Client: The target is an HPt domain-containing protein from Eubacteriales, possibly just one domain of it. The site is mostly helical, with loop residues at one edge.

Target: MNLEELAGTIQMDLQGTLARFGGSRALLVRFLKKFPQDTTFETLKEAVAAGDDATVERAAHTLKGVAANLGLEPVRAGSDALVTAVRTGRQAEIPALFETLRADYEAAGTAIAALAE

Starting nanobody: QVQLQESGGGLVQAGGSLRLSCAASGTVKGFYVTGWYRQAPGKQREWVAGIDTDGERLYADFVKGRFTISRDNAKNTVFLQMNSLKPEDTAVYYCNRVYIDDYGLQSPWGKGTQVTVSS

Consultant: Numbering runs sequentially along each chain, with no antibody scheme. Every structure and binding verdict here is a prediction, untested by experiment.

Client: The first candidate is L105R, in CDR3. The binder's L105 rests against target R20, F21 and N69, with a backbone hydrogen bond to N69. How does it compare with the start?

Consultant: It is predicted to bind less well. Arginine finds no lasting contact, although binder Y103 gains a backbone hydrogen bond to target N69. A positive charge likely sits poorly beside target R20 and F21.

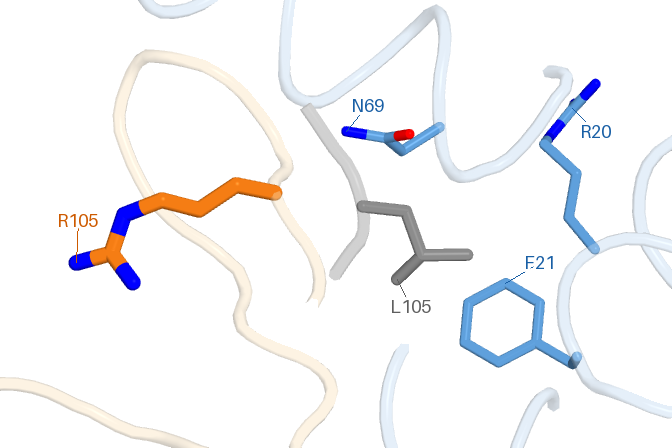
L105R near target R20, F21 and N69, with the old side chain gray, the new one orange and target residues blue. These views use one predicted model apiece and draw its polar contacts as dashes; the text follows the consensus of the predictions, so the two can differ.

Client: How does L105P look, replacing the same leucine?

Consultant: Very poor: predicted binding deteriorates sharply, and no reliable bound arrangement emerges. Proline restricts the backbone and lacks an amide hydrogen, so it may distort CDR3.

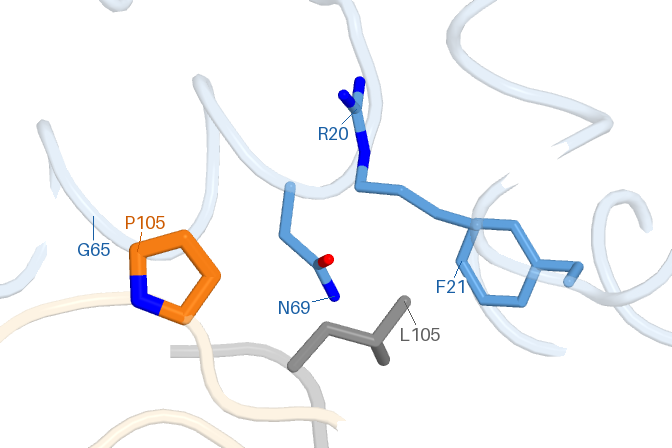
L105P with target R20, F21, G65 and N69.

Client: Binder F31 touches target R30, F31 and K34; binder V33 touches target L27 and F31; binder I100 touches target F31, N69 and L70. Does F31W/V33I/I100Q strengthen the hold?

Consultant: No, modelled binding gets much weaker. W31 and I33 keep the same partners, Q100 instead meets target V66 and hydrogen-bonds to N69, and binder V98 loses target L27. Crowding or added polarity could be responsible, but no single mutation can be blamed.

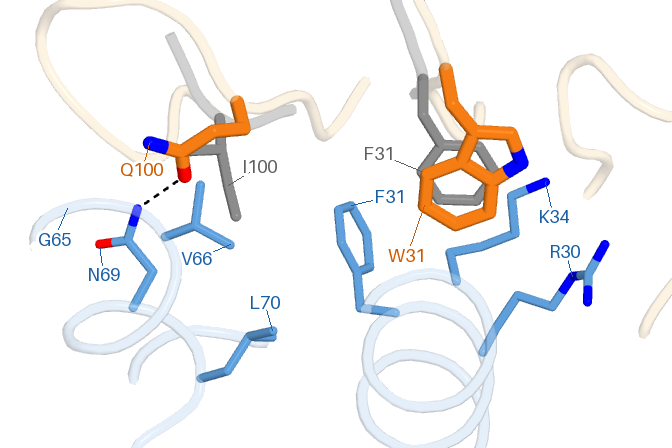
F31W and I100Q with target R30, F31, K34, V66, N69 and L70.

Client: Is the effect of L105F, at the leucine beside target R20, F21 and N69, positive, negative or null?

Consultant: Essentially null, by prediction, so leucine stays. Phenylalanine keeps target R20 and F21 but loses N69, hydrogen bond included. Its hydrophobic ring may compensate.

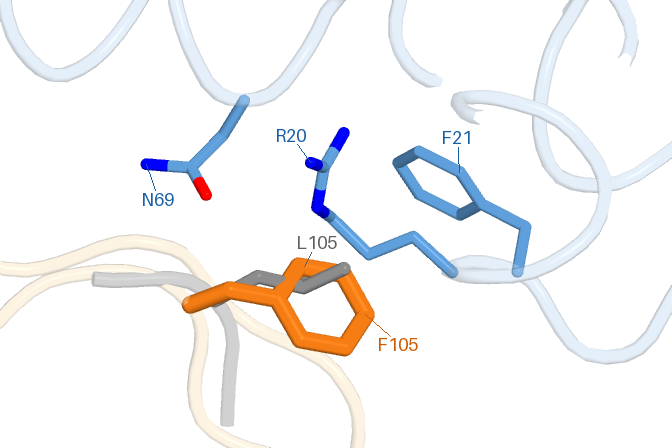
L105F with target R20, F21 and N69.

Client: Binder V98, in CDR3, lies against target F21, L27 and F31. Is V98M favourable?

Consultant: Yes, it is predicted to be favourable, and this candidate becomes the current lead. Methionine has the same partners, but its longer, flexible side chain probably fills the space between them better.

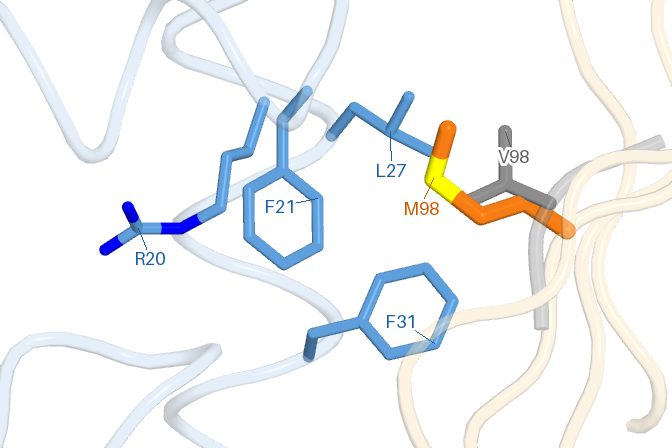
V98M with target R20, F21, L27 and F31.

Client: Does F31M strengthen binding? The binder's ring, in CDR1, contacts target R30, F31 and K34.

Consultant: No, predicted binding is far weaker. Methionine keeps target F31 and K34 but loses R30. Hydrophobicity alone seems insufficient here; the flat ring likely matters.

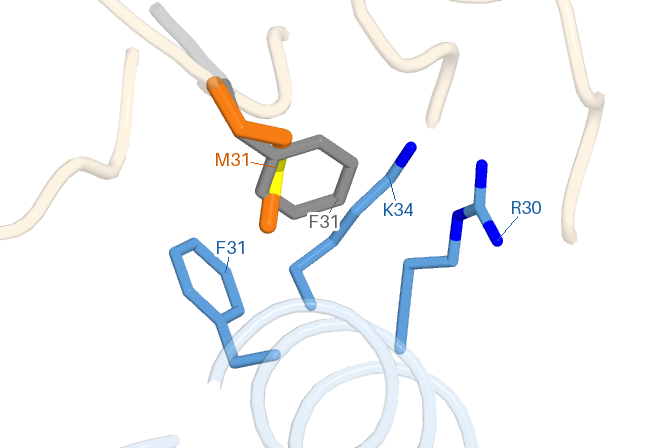
F31M with target R30, F31 and K34.

Client: Binder E56 touches target R30, binder L58 touches A26 and R30, and binder M98 touches F21, L27 and F31. How does E56R/L58I/M98E compare with the current lead?

Consultant: It is expected to fall far short, and its placement on the target is uncertain. Glutamate among hydrophobic residues and arginine beside target R30 are both plausible causes, though neither is isolated.

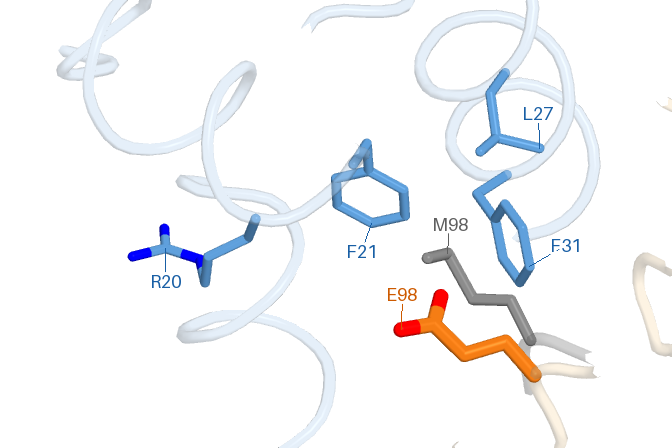
M98E overlaid on the earlier design's pose, with target R20, F21, L27 and F31.

Client: Binder D54, in CDR2, forms salt bridges with target R30 and K34. How does D54Y look?

Consultant: Poor; computed binding deteriorates. Tyrosine leans on target K34 but makes neither salt bridge, so losing the negative charge is the likely cost.

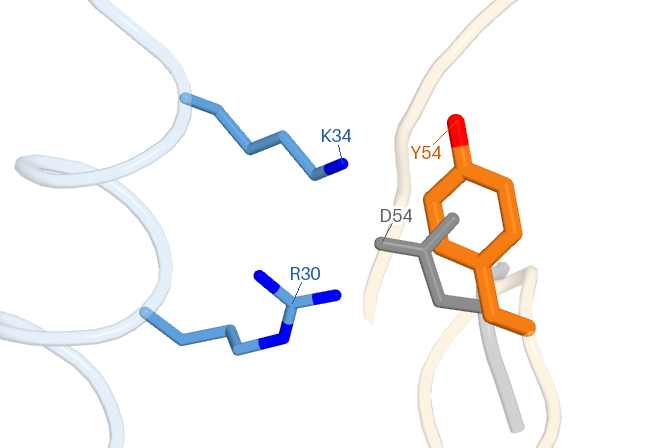
D54Y with target R30 and K34.

Client: In the current lead, binder I100 contacts target F31, V66 and L70, binder G104 grazes N69, and binder L105 meets R20, F21 and N69. Does I100N/G104P/L105V tighten the hold?

Consultant: No, it is expected to loosen greatly. N100 keeps only target F31, V105 only N69, and P104 has no consistent partner, although binder L58 gains target L27. Together, the mutations probably strip hydrophobic coverage from CDR3 and may reshape it.

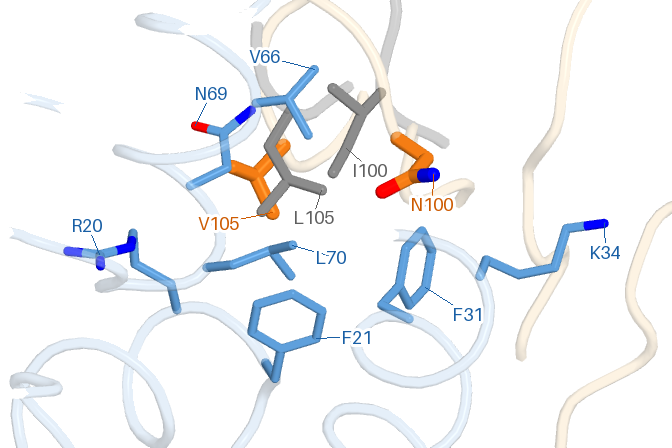
I100N and L105V with target R20, F21, F31, V66, N69 and L70.

Client: What is the effect of F31D, replacing the binder's ring against target R30, F31 and K34?

Consultant: Negative, in the model. Aspartate forms a salt bridge with target R30, and binder V33 and D52 gain contact with that arginine, but binder D54 loses its bridge to it. The charge pairing seems merely to move, while the ring's packing disappears.

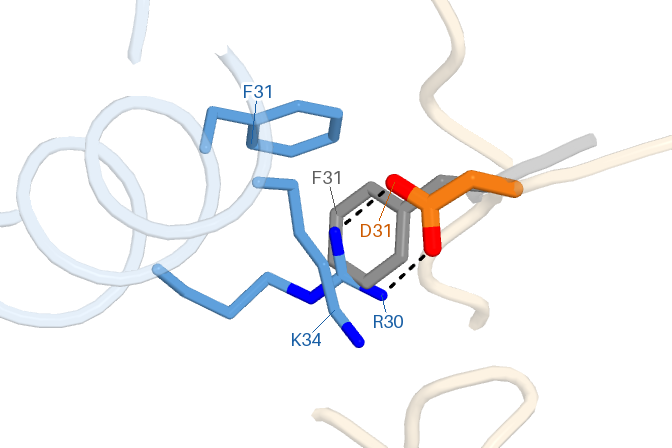
F31D with target R30, F31 and K34.

Client: Is L105I favourable, given the leucine's contacts with target R20, F21 and N69?

Consultant: No, the prediction is unfavourable. Isoleucine retains target F21 and N69 but misses R20. Branching next to the backbone may fit less well than the shapes of leucine or phenylalanine.

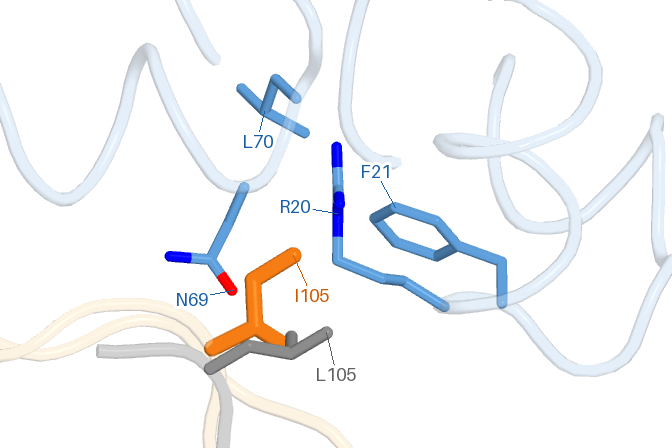
L105I with target R20, F21, N69 and L70.

Client: Binder V33 sits against target L27 and F31. Does V33F strengthen binding?

Consultant: No, modelled binding is much weaker. Phenylalanine keeps both partners and adds target R30, so the contacts alone don't explain it. The ring may be too bulky for this space.

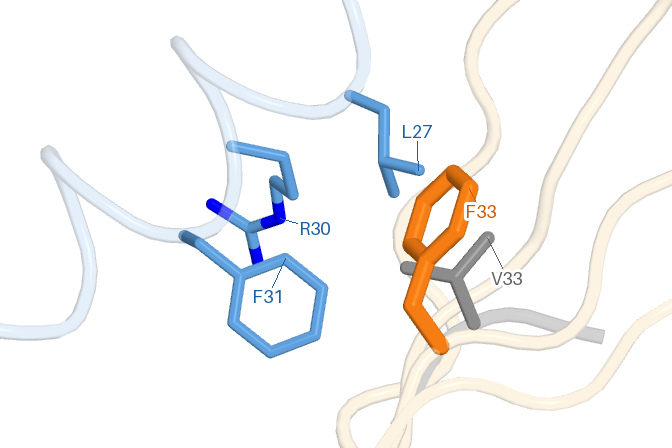
V33F with target L27, R30 and F31.

Client: How does F31H compare with the current lead, whose phenylalanine touches target R30, F31 and K34?

Consultant: It is predicted to underperform. Histidine keeps the same partners, but its smaller, more polar ring presumably suits target F31 less well.

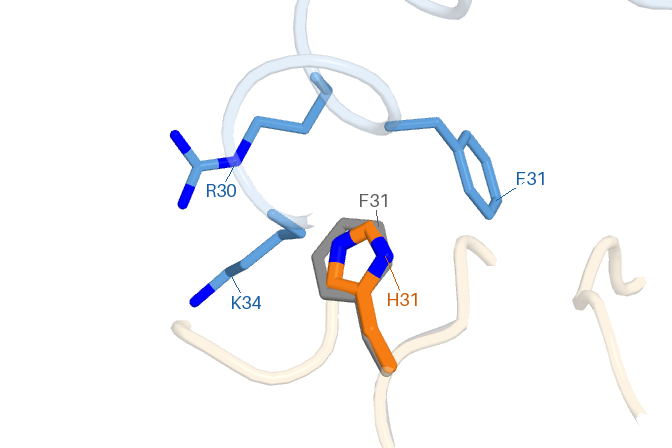
F31H with target R30, F31 and K34.

Client: How does I100F look? The binder's isoleucine contacts target F31, V66 and L70.

Consultant: Promising: predicted binding improves, so I100F joins V98M in the current lead. The ring keeps those partners and adds target N69, while binder L105 loses target R20. A broader hydrophobic face likely covers this patch better.

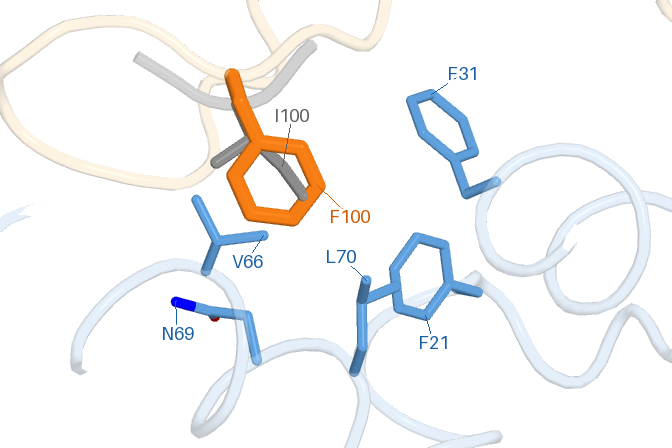
I100F with target F21, F31, V66, N69 and L70.

Client: Does D54E strengthen the hold, at the aspartate paired with target R30 and K34?

Consultant: No, computed binding stays roughly where it was, and aspartate is retained. Glutamate makes both salt bridges, suggesting that charge matters more than length.

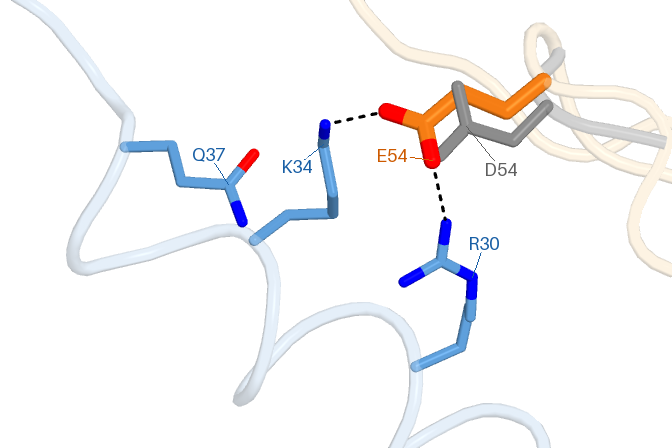
D54E with target R30, K34 and Q37.

Client: And the effect of D54P, at that same salt-bridging aspartate?

Consultant: Negative, by prediction. Proline only brushes target R30, both bridges vanish, and binder L58 loses target A26. As with tyrosine, the missing charge is the likely reason.

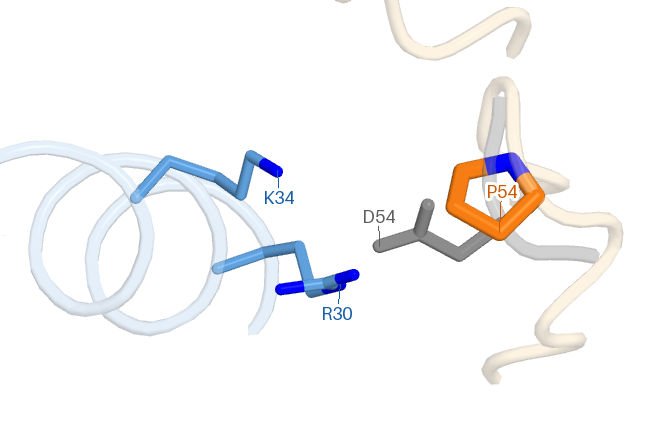
D54P with target R30 and K34.

Client: Binder K29 has no regular target contact, binder E56 touches target R30, and binder M98 touches F21, L27 and F31. Is K29P/E56I/M98L favourable?

Consultant: Yes, the model favours it, and all three mutations enter the current lead. P29 stays clear of the target, while I56 and L98 keep their predecessors' partners, so the contact pattern doesn't explain the gain. Proline might stiffen CDR1, or either hydrophobic residue might fit more snugly; their contributions can't be separated.

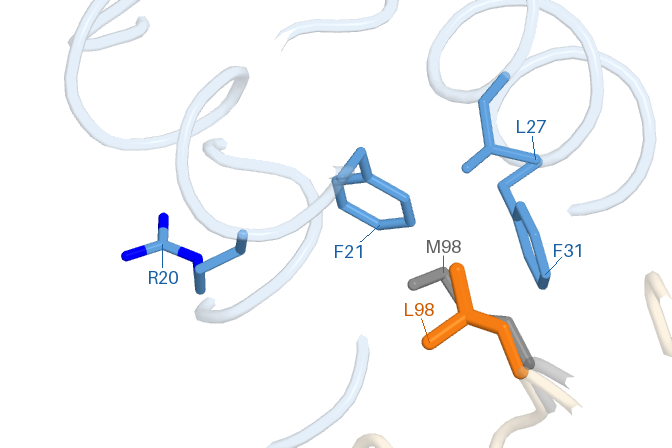
M98L with target R20, F21, L27 and F31.

Client: The binder's F31 now contacts target F31 and K34. Does F31K strengthen binding?

Consultant: No, predicted binding weakens drastically, with no dependable docking arrangement. Lysine probably both sacrifices ring packing and repels target R30 and K34.

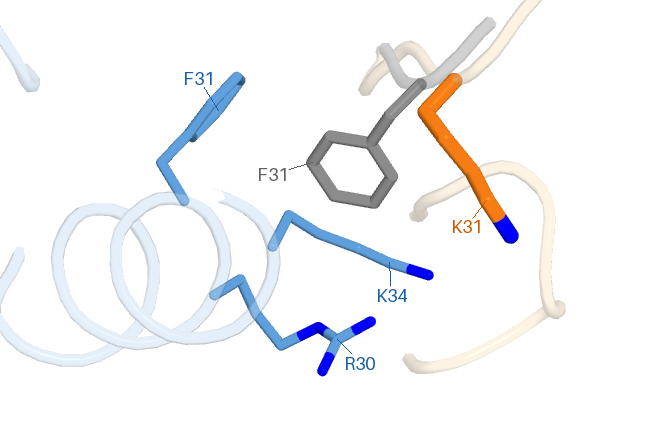
F31K overlaid on the earlier design's pose, with target R30, F31 and K34.

Client: Binder V33 meets target L27 and F31, binder L58 meets A26, L27 and R30, and binder L105 meets F21 and N69. How does V33T/L58Y/L105Y compare with the current lead?

Consultant: It is expected to do far worse, and the model cannot settle on a complex. Each mutation brings a hydroxyl to a largely hydrophobic contact, and the tyrosines add bulk, but which matters is unknown.

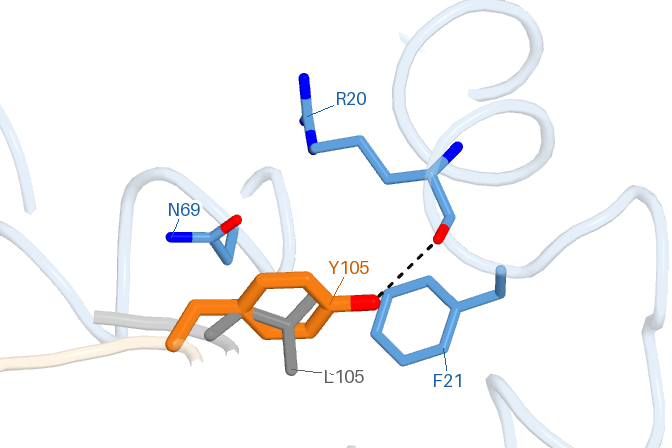
L105Y with target R20, F21 and N69.

Client: Which design comes out best overall?

Consultant: The one carrying K29P/E56I/V98L/I100F relative to the start. It is predicted to bind far better than the starting nanobody, with a confidently modelled interface.

Final sequence: QVQLQESGGGLVQAGGSLRLSCAASGTVPGFYVTGWYRQAPGKQREWVAGIDTDGIRLYADFVKGRFTISRDNAKNTVFLQMNSLKPEDTAVYYCNRLYFDDYGLQSPWGKGTQVTVSS

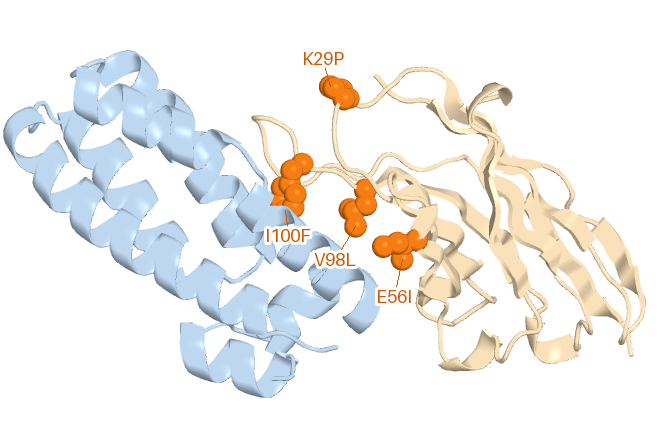
The whole final complex, with the target pale blue, the binder pale orange and side chains differing from the start as orange spheres.

Client: What does this target want from a binder?

Consultant: The predictions favour well-fitted hydrophobic side chains around target F31, with acidic ones alongside. On the binder, that means methionine or leucine at 98 against target F21, L27 and F31, and phenylalanine at 100 against target F31, V66, N69 and L70. Binder 31 does best with phenylalanine, 33 with a compact valine, and 105 with leucine or phenylalanine near target F21.

For the target's R30 and K34, they favour aspartate or glutamate at binder 54. Binder D52 also pairs with R30, while binder W47, I56 and L58 cover the stretch from target S24 to R30, though none of these is varied alone.

They argue against removing the charge at binder 54, replacing the phenylalanine at 31, putting a bulky ring at 33, or placing arginine, proline or isoleucine at 105. An extra contact or salt bridge is not enough to improve predicted binding when the side chain otherwise fits poorly.